A tyrosine sits in a lysine-rich loop of the crossover junction endodeoxyribonuclease RusA, beside strands that carry a tryptophan and more tyrosines. That mix of aromatic rings and positive charge was the site for an 80-residue, three-helix minibinder.

Target sequence: MIKLELSVIPPSVNTLWVNKNKGRYKSKKGKEFEETAAYELKKQYKGEPTKQRLKVEIWLYFKTKTKRDIDNYNKAILDSLKGIVIEDDELIDDLTVHKIKGYGKDKVYIEILERGN

Starting binder: SLEREYQRKLDRLYDRRDAIIRRYRRENGLSPEEAEEAAERADDAIAEGDSPSMRELRRELREVMRELDRLAEEYRRRAQ

The predicted pose of the binder on its target:
């Protein structure tokens, strides 16, 4: 069981990308999340990204009680694991996401179960 | 239910955090935004100021955050 924690929540998918000039660019908040997540994950996970089939469980802890759509955050979190903890998102056969509001602090907790020995 | 029990405990801790921050805001003449920034620094362990009121804010908020973390771990264990 791989257990990981992030001190930041990604921006919503609606603000993760911006359209500018001739293309799409990751927003300032999107880049900040990506950089912080990579830094924190590399401290917590050593070795090669896993190539096994995976079950992933995500807990989103939101500081406030603001209404939020639970599926707006998953893509950025899974992308942050890719190339550091997991080889590819395609390996994930089961995904469970929990939304906790009014936590007083933003946090992401992740459990990854490798399917095999 | 286990979910209702957890939510009630979260609500109490959230209200306690909010009350601590409101008191700090009033005592120091801060805007809501400034008070929230101070609370975030207090939680993140880096000492910014050396005032007695900031030290007390840090102490109180860290106590709340430790309880929140324990509650979250307990709930994850019981809900699986």
């Amino acid at each position: 069981m791989i257990k990981l924690e992030l001190s930041v929540i990604p921006p919503s998918v609606n603000t993760l990308w911006v359209n500018k000039n001739k293309g799409r660019y990751k927003s300032k908040k999107g880049k900040e999340f990506e950089e912080t997540a990579a830094y924190e994950l590399k401290k917590q996970y050593k070795g090669e990204p896993t190539k096994q089939r995976l079950k992933v469980e995500i807990w989103l802890y939101f500081k406030t009680k603001t209404k939020r759509d639970i599926d707006n955050y998953n893509k950025a979190i899974l992308d942050s694991l890719k190339g550091i903890v997991i080889e590819d998102d395609e390996l994930i056969d089961d995904l469970t996401v929990h939304k906790i509001k009014g936590y007083g602090k933003d946090k992401v907790y992740i459990e990854i179960l490798e399917r095999g020995n | 239910s286990l979910e209702r029990e957890y939510q009630r405990k979260l609500d109490r801790l959230y209200d306690r955090r909010d009350a601590i921050i409101r008191r700090y805001r009033r005592e120091n003449g801060l805007s809501p935004e400034e008070a929230e920034e101070a609370a975030e620094r207090a939680d993140d362990a880096i000492a910014e100021g050396d005032s007695p009121s900031m030290r007390e804010l840090r102490r109180e908020l860290r106590e709340v955050m430790r309880e929140l973390d324990r509650l979250a771990e307990e709930y994850r264990r019981r809900a699986q």

Every structure here was predicted, and every verdict on binding was computed from those models rather than measured. Each mutant was made from, and compared with, the best design so far, called the parent.

## Mutant 1: D11W+Y14S+R76F

The D11W+Y14S+R76F mutant showed poorer predicted binding. In the parent, Asp11 formed a salt bridge with target Lys65, Tyr14 lay against target Lys65 and Gly102, and Arg76 met the aromatic strands. The mutant could not be placed reliably, and no single mutation could be blamed.

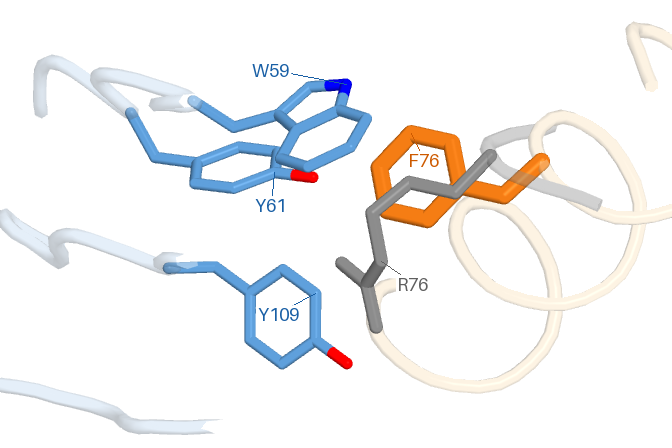
R76F overlaid on the parent's pose, with the old side chain gray, the new one orange, and target Trp59, Tyr61 and Tyr109 blue. Each close-up shows one of several predicted models, with close polar atoms joined by dashes; the text goes by what most predictions agree on, which may be fewer bonds.

## Mutant 2: R17N

Introducing R17N was predicted to lower binding. Arg17, on the binder's first helix, touched target Gly104 and hydrogen-bonded to its backbone, despite the nearby positive charge of target Lys63. Asparagine may have been too short to do the same.

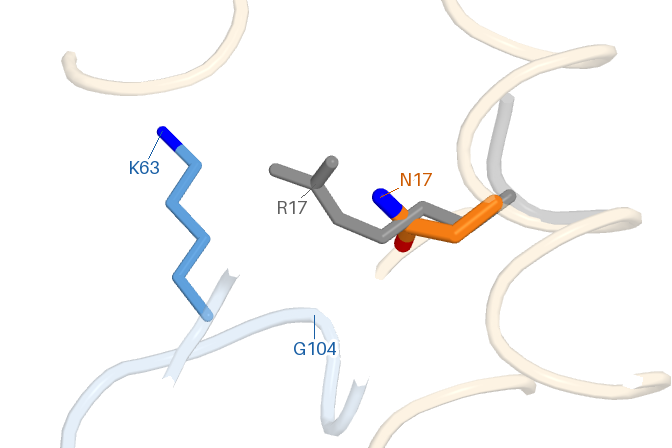
R17N on the parent's pose, with target Lys63 and Gly104.

## Mutant 3: R76M

The modelled consequence of R76M was weakened binding. From the binder's third helix, Arg76 rested against target Trp59 and Tyr109 and hydrogen-bonded to Tyr61. Methionine is long and flexible, but lacks the flat, charged guanidinium group that can both stack on rings and donate hydrogen bonds.

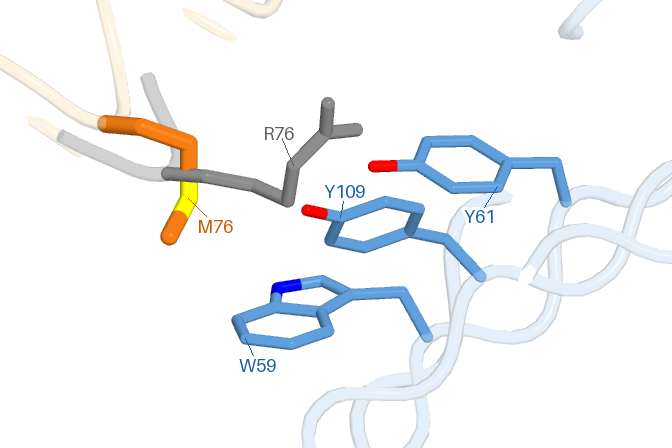
R76M on the parent's pose, with target Trp59, Tyr61 and Tyr109.

## Mutant 4: R76H

Taken on its own, R76H appeared to disfavor binding in the model. Histidine can stack and form hydrogen bonds, but probably lacked the reach that let arginine engage target Trp59, Tyr61 and Tyr109 together.

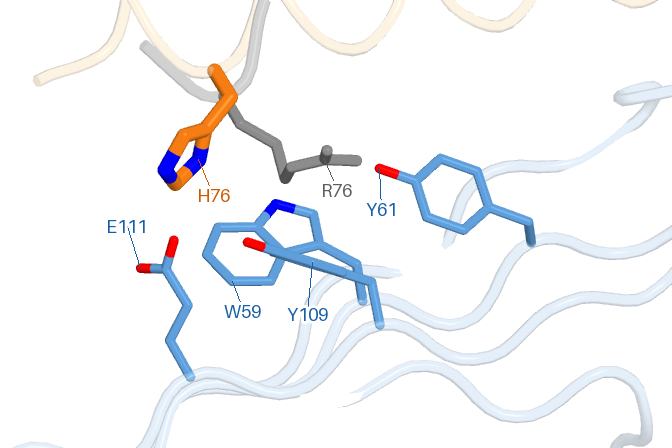
R76H on the parent's pose, with target Trp59, Tyr61, Tyr109 and Glu111.

## Mutant 5: R17Y

The R17Y mutant showed poorer computed binding. It had no dependable pose, which suggested that a large ring could not stand in for arginine against the backbone of target Gly104.

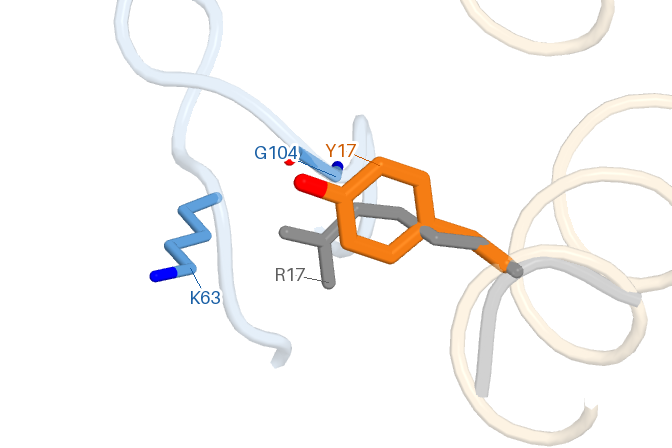
R17Y on the parent's pose, beside target Lys63 and Gly104.

## Mutant 6: A72F

Introducing A72F lowered predicted binding. Ala72, on the binder's third helix, nestled against target Tyr61 and Tyr103. Those rings probably left room for a methyl group but not for phenylalanine.

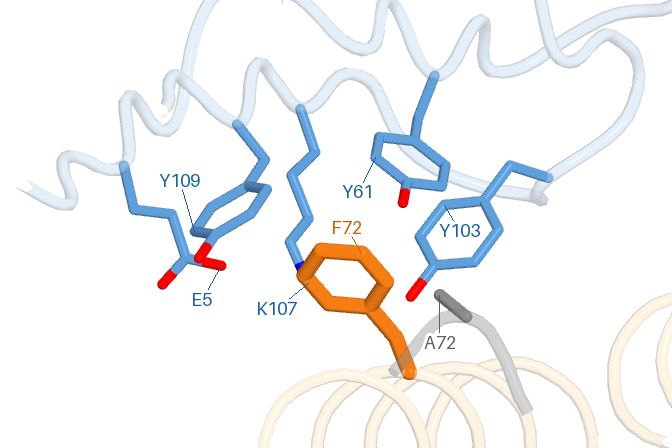
A72F among target Tyr61, Tyr103, Lys107 and Tyr109.

## Mutant 7: E36K

The predicted result of E36K was weaker binding. Glu36, on the binder's second helix, had formed a salt bridge with target Lys63. Reversing its charge presumably turned attraction into repulsion.

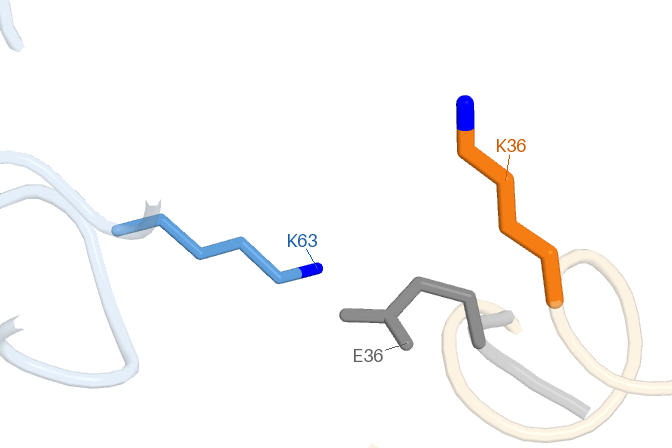
E36K with target Lys63.

## Mutant 8: Y14Q+E36R+R76M

Taken together, Y14Q+E36R+R76M appeared to disfavor modelled binding. The binder gave up a ring beside target Lys65, an acid paired with Lys63 and the arginine on the aromatic strands. R76M had already hurt alone, but each mutation's share here was unknown.

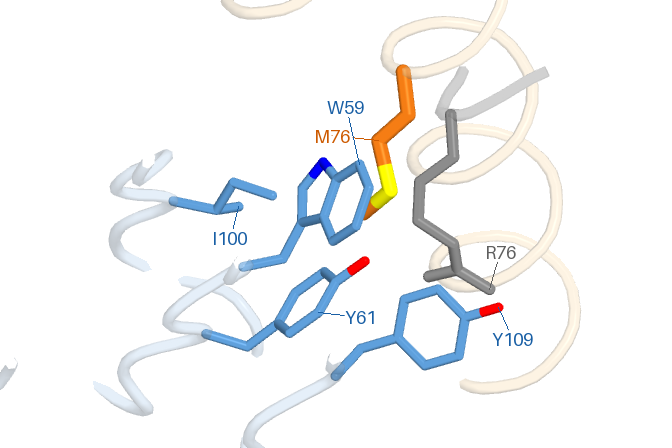
R76M with target Trp59, Tyr61, Ile100 and Tyr109.

## Mutant 9: E3Q+R17F+E36D

The E3Q+R17F+E36D mutant showed poorer predicted binding. Binder Glu3 had no consistent contact to lose, while R17F removed the hydrogen-bond donor for target Gly104 and E36D shortened an acid that reached target Lys63. The modelled complex was too uncertain to separate these effects.

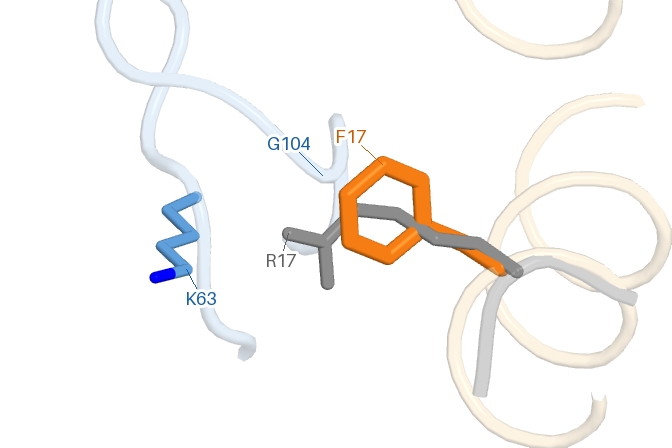
R17F on the parent's pose, with target Lys63 and Gly104.

## Mutant 10: L68F

Introducing L68F was predicted to raise binding. Leu68, on the binder's third helix, had leaned on target Tyr103 and made a backbone hydrogen bond to it. Phenylalanine lost that bond but covered both Tyr103 and Gly104, perhaps because a flat ring fits well where glycine leaves the backbone exposed. This mutant became the parent.

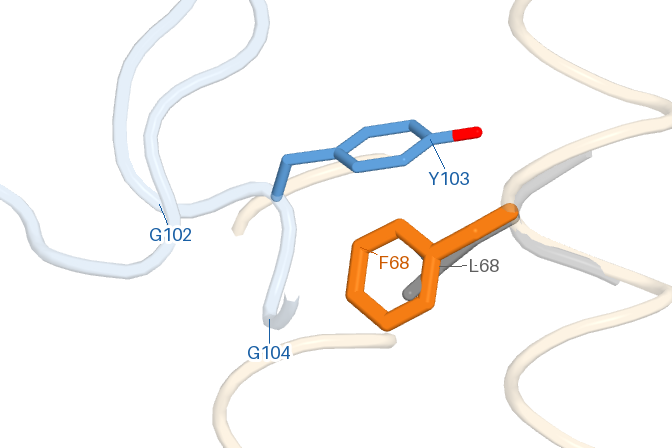
L68F with target Gly102, Tyr103 and Gly104.

## Mutant 11: Y6W+F68I+R76F

The computed consequence of Y6W+F68I+R76F was greatly weakened binding. Binder Tyr6 had touched target Ile100, Phe68 had covered the target's tyrosine loop, and Arg76 had spanned its aromatic strands. Losing arginine was a plausible contributor, though the mutations were not tested separately.

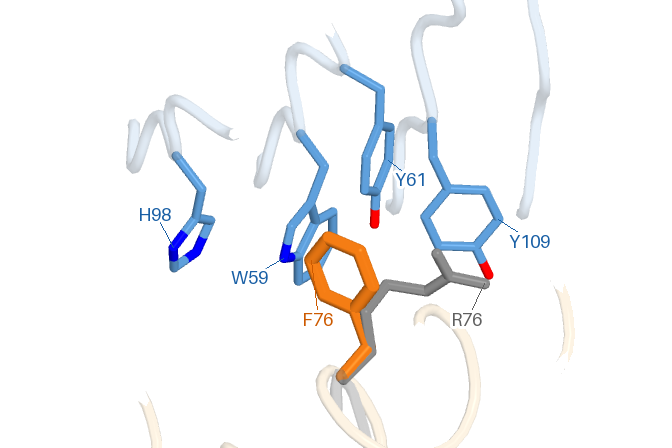
R76F on the parent's pose, with target Trp59, Tyr61, His98 and Tyr109.

## Mutant 12: F68K

By itself, F68K appeared to disfavor binding strongly in the prediction. It removed the ring lying on target Tyr103 and Gly104 and brought a positive charge toward a loop already rich in lysines. Both changes may have mattered.

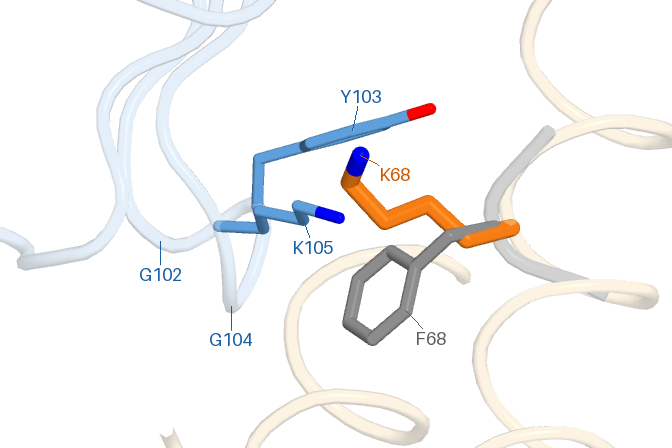
F68K on the parent's pose, with target Gly102, Tyr103, Gly104 and Lys105.

## Mutant 13: Y14Q

The Y14Q mutant showed essentially unchanged predicted binding. Tyr14, on the binder's first helix, had rested on target Lys65 and Gly102, whereas glutamine hydrogen-bonded to the Gly102 backbone. The new bond seemingly offset the lost packing, and the parent kept its tyrosine.

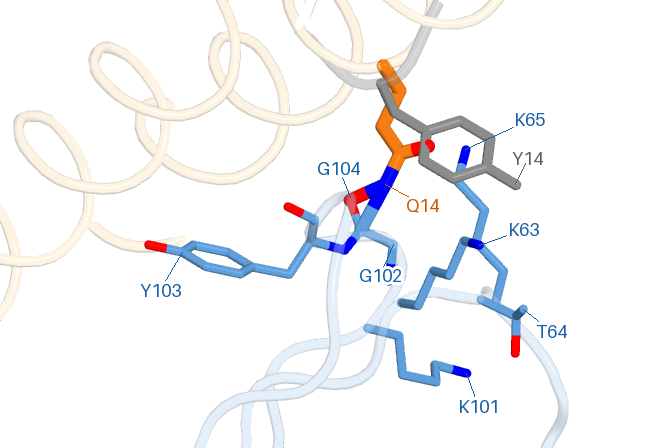
Y14Q with target residues including Lys63, Lys65, Gly102 and Tyr103.

## Mutant 14: E40D

Introducing E40D raised modelled binding. Both the old and the new acid, on the binder's second helix, formed a salt bridge with target Lys63, so the contacts did not explain the gain. A shorter side chain might give up less freedom on pairing. E40D joined L68F in the parent.

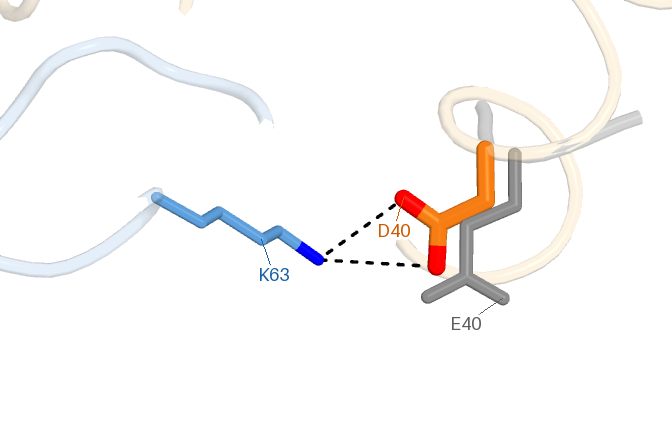
E40D with target Lys63.

## Mutant 15: R76K

The predicted consequence of R76K was much weaker binding. Lysine preserved the charge, yet the binder no longer found a trustworthy pose. The fit against target Trp59, Tyr61 and Tyr109 apparently relied on arginine's flat shape and hydrogen-bonding geometry.

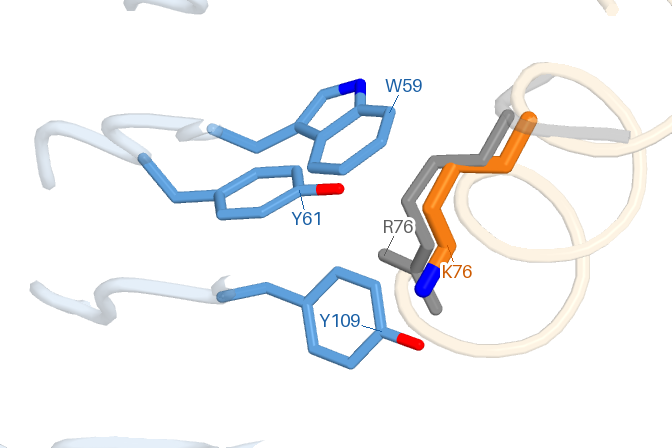
R76K with target Trp59, Tyr61 and Tyr109.

## Mutant 16: D43L

Taken alone, D43L appeared neutral for computed binding. Asp43, on the binder's second helix, only grazed target Lys105, and leucine made no lasting contact, so there was probably little to lose. The mutation was not carried forward.

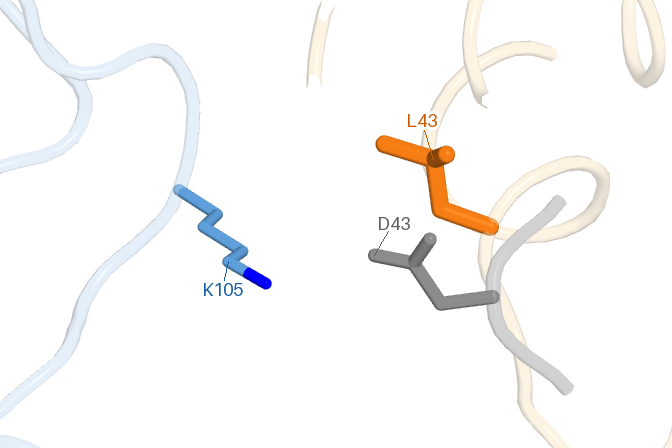
D43L with target Lys105.

## Mutant 17: E63A+F68T+Q80F

The E63A+F68T+Q80F mutant showed far better predicted binding. At the binder's C-terminus, Gln80 had hydrogen-bonded to target Glu111, while Phe80 settled against target Trp59 and His98. Thr68 kept the contact with target Tyr103, which binder Leu10 now also reached. Binder position 63 had no regular partner before or after.

The new aromatic packing was an appealing explanation, but no mutant isolated it. All three mutations passed into the parent.

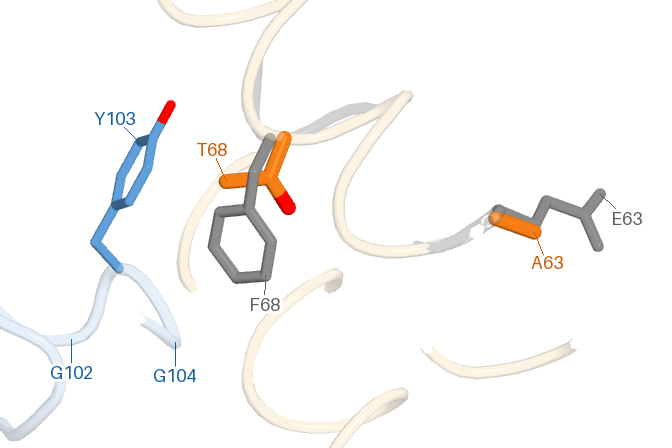
F68T+E63A, with target Gly102, Tyr103 and Gly104.

## Mutant 18: R17E

Introducing R17E was predicted to lower binding sharply. An acid might seem a better neighbor for target Lys63, but the mutant could not be positioned with confidence. Glutamate may have lost arginine's fit against target Gly104, or added too much negative charge near binder Glu36 and Asp40.

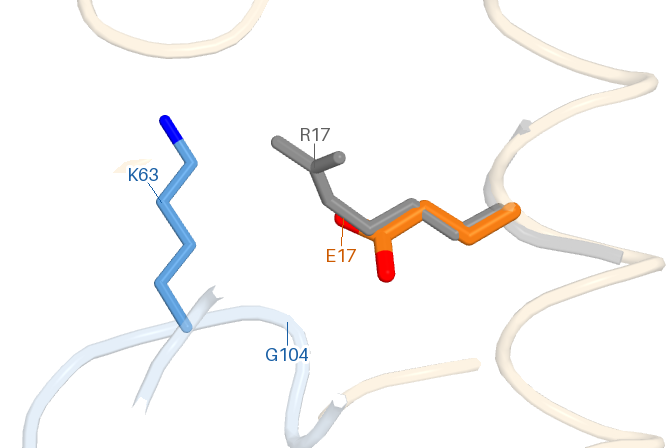
R17E on the parent's pose, with target Lys63 and Gly104.

## Mutant 19: E36K

In this parent, the computed effect of E36K was again weakened binding. The salt bridge from binder Glu36 to target Lys63 disappeared, and lysine found no stable partner in its place. The parent retained glutamate.

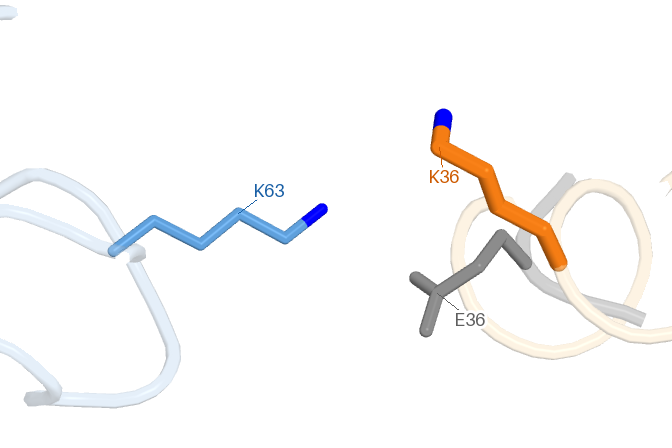
E36K shown with target Lys63.

## The best design

Mutant 17 ranked best overall, differing from the start by E40D+E63A+L68T+Q80F. Its interface was confidently modelled, and its predicted binding was far better than that of the starting binder.

Final binder: SLEREYQRKLDRLYDRRDAIIRRYRRENGLSPEEAEEAADRADDAIAEGDSPSMRELRRELRAVMRETDRLAEEYRRRAF

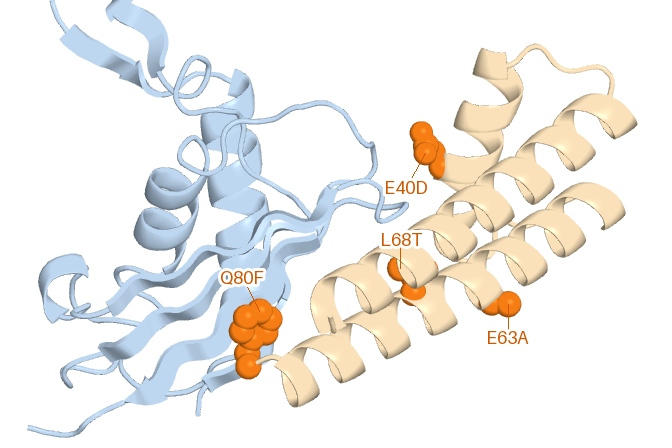
The final complex, with the target pale blue, the binder pale orange and side chains that differ from the start as orange spheres.

## What RusA wants from a binder

On the target's strands, the predictions favored arginine at binder position 76, against Trp59, Tyr61 and Tyr109, and a small alanine at 72, against Tyr61 and Tyr103. The best design also placed Phe80 on target Trp59 and His98, although its individual contribution remained unknown.

Along the target's tyrosine loop, the models preferred arginine at binder position 17 and an uncharged side chain at 68. Phenylalanine beat leucine there, and threonine served in combination with other mutations. Binder position 14 accepted tyrosine or glutamine, and 43 accepted aspartate or leucine.

For the target's lysines, the predictions favored acids, with binder Glu36 and Asp40 sharing Lys63. Binder Asp11 paired with target Lys65, and binder Asp69 with target Lys105 and Lys107, though neither acid was tested alone. The changes to avoid, by these predictions, were lysine at binder position 36 or 68, a bulky ring at 72, and replacement of Arg17 or Arg76, even though each sat near a positive charge on the target.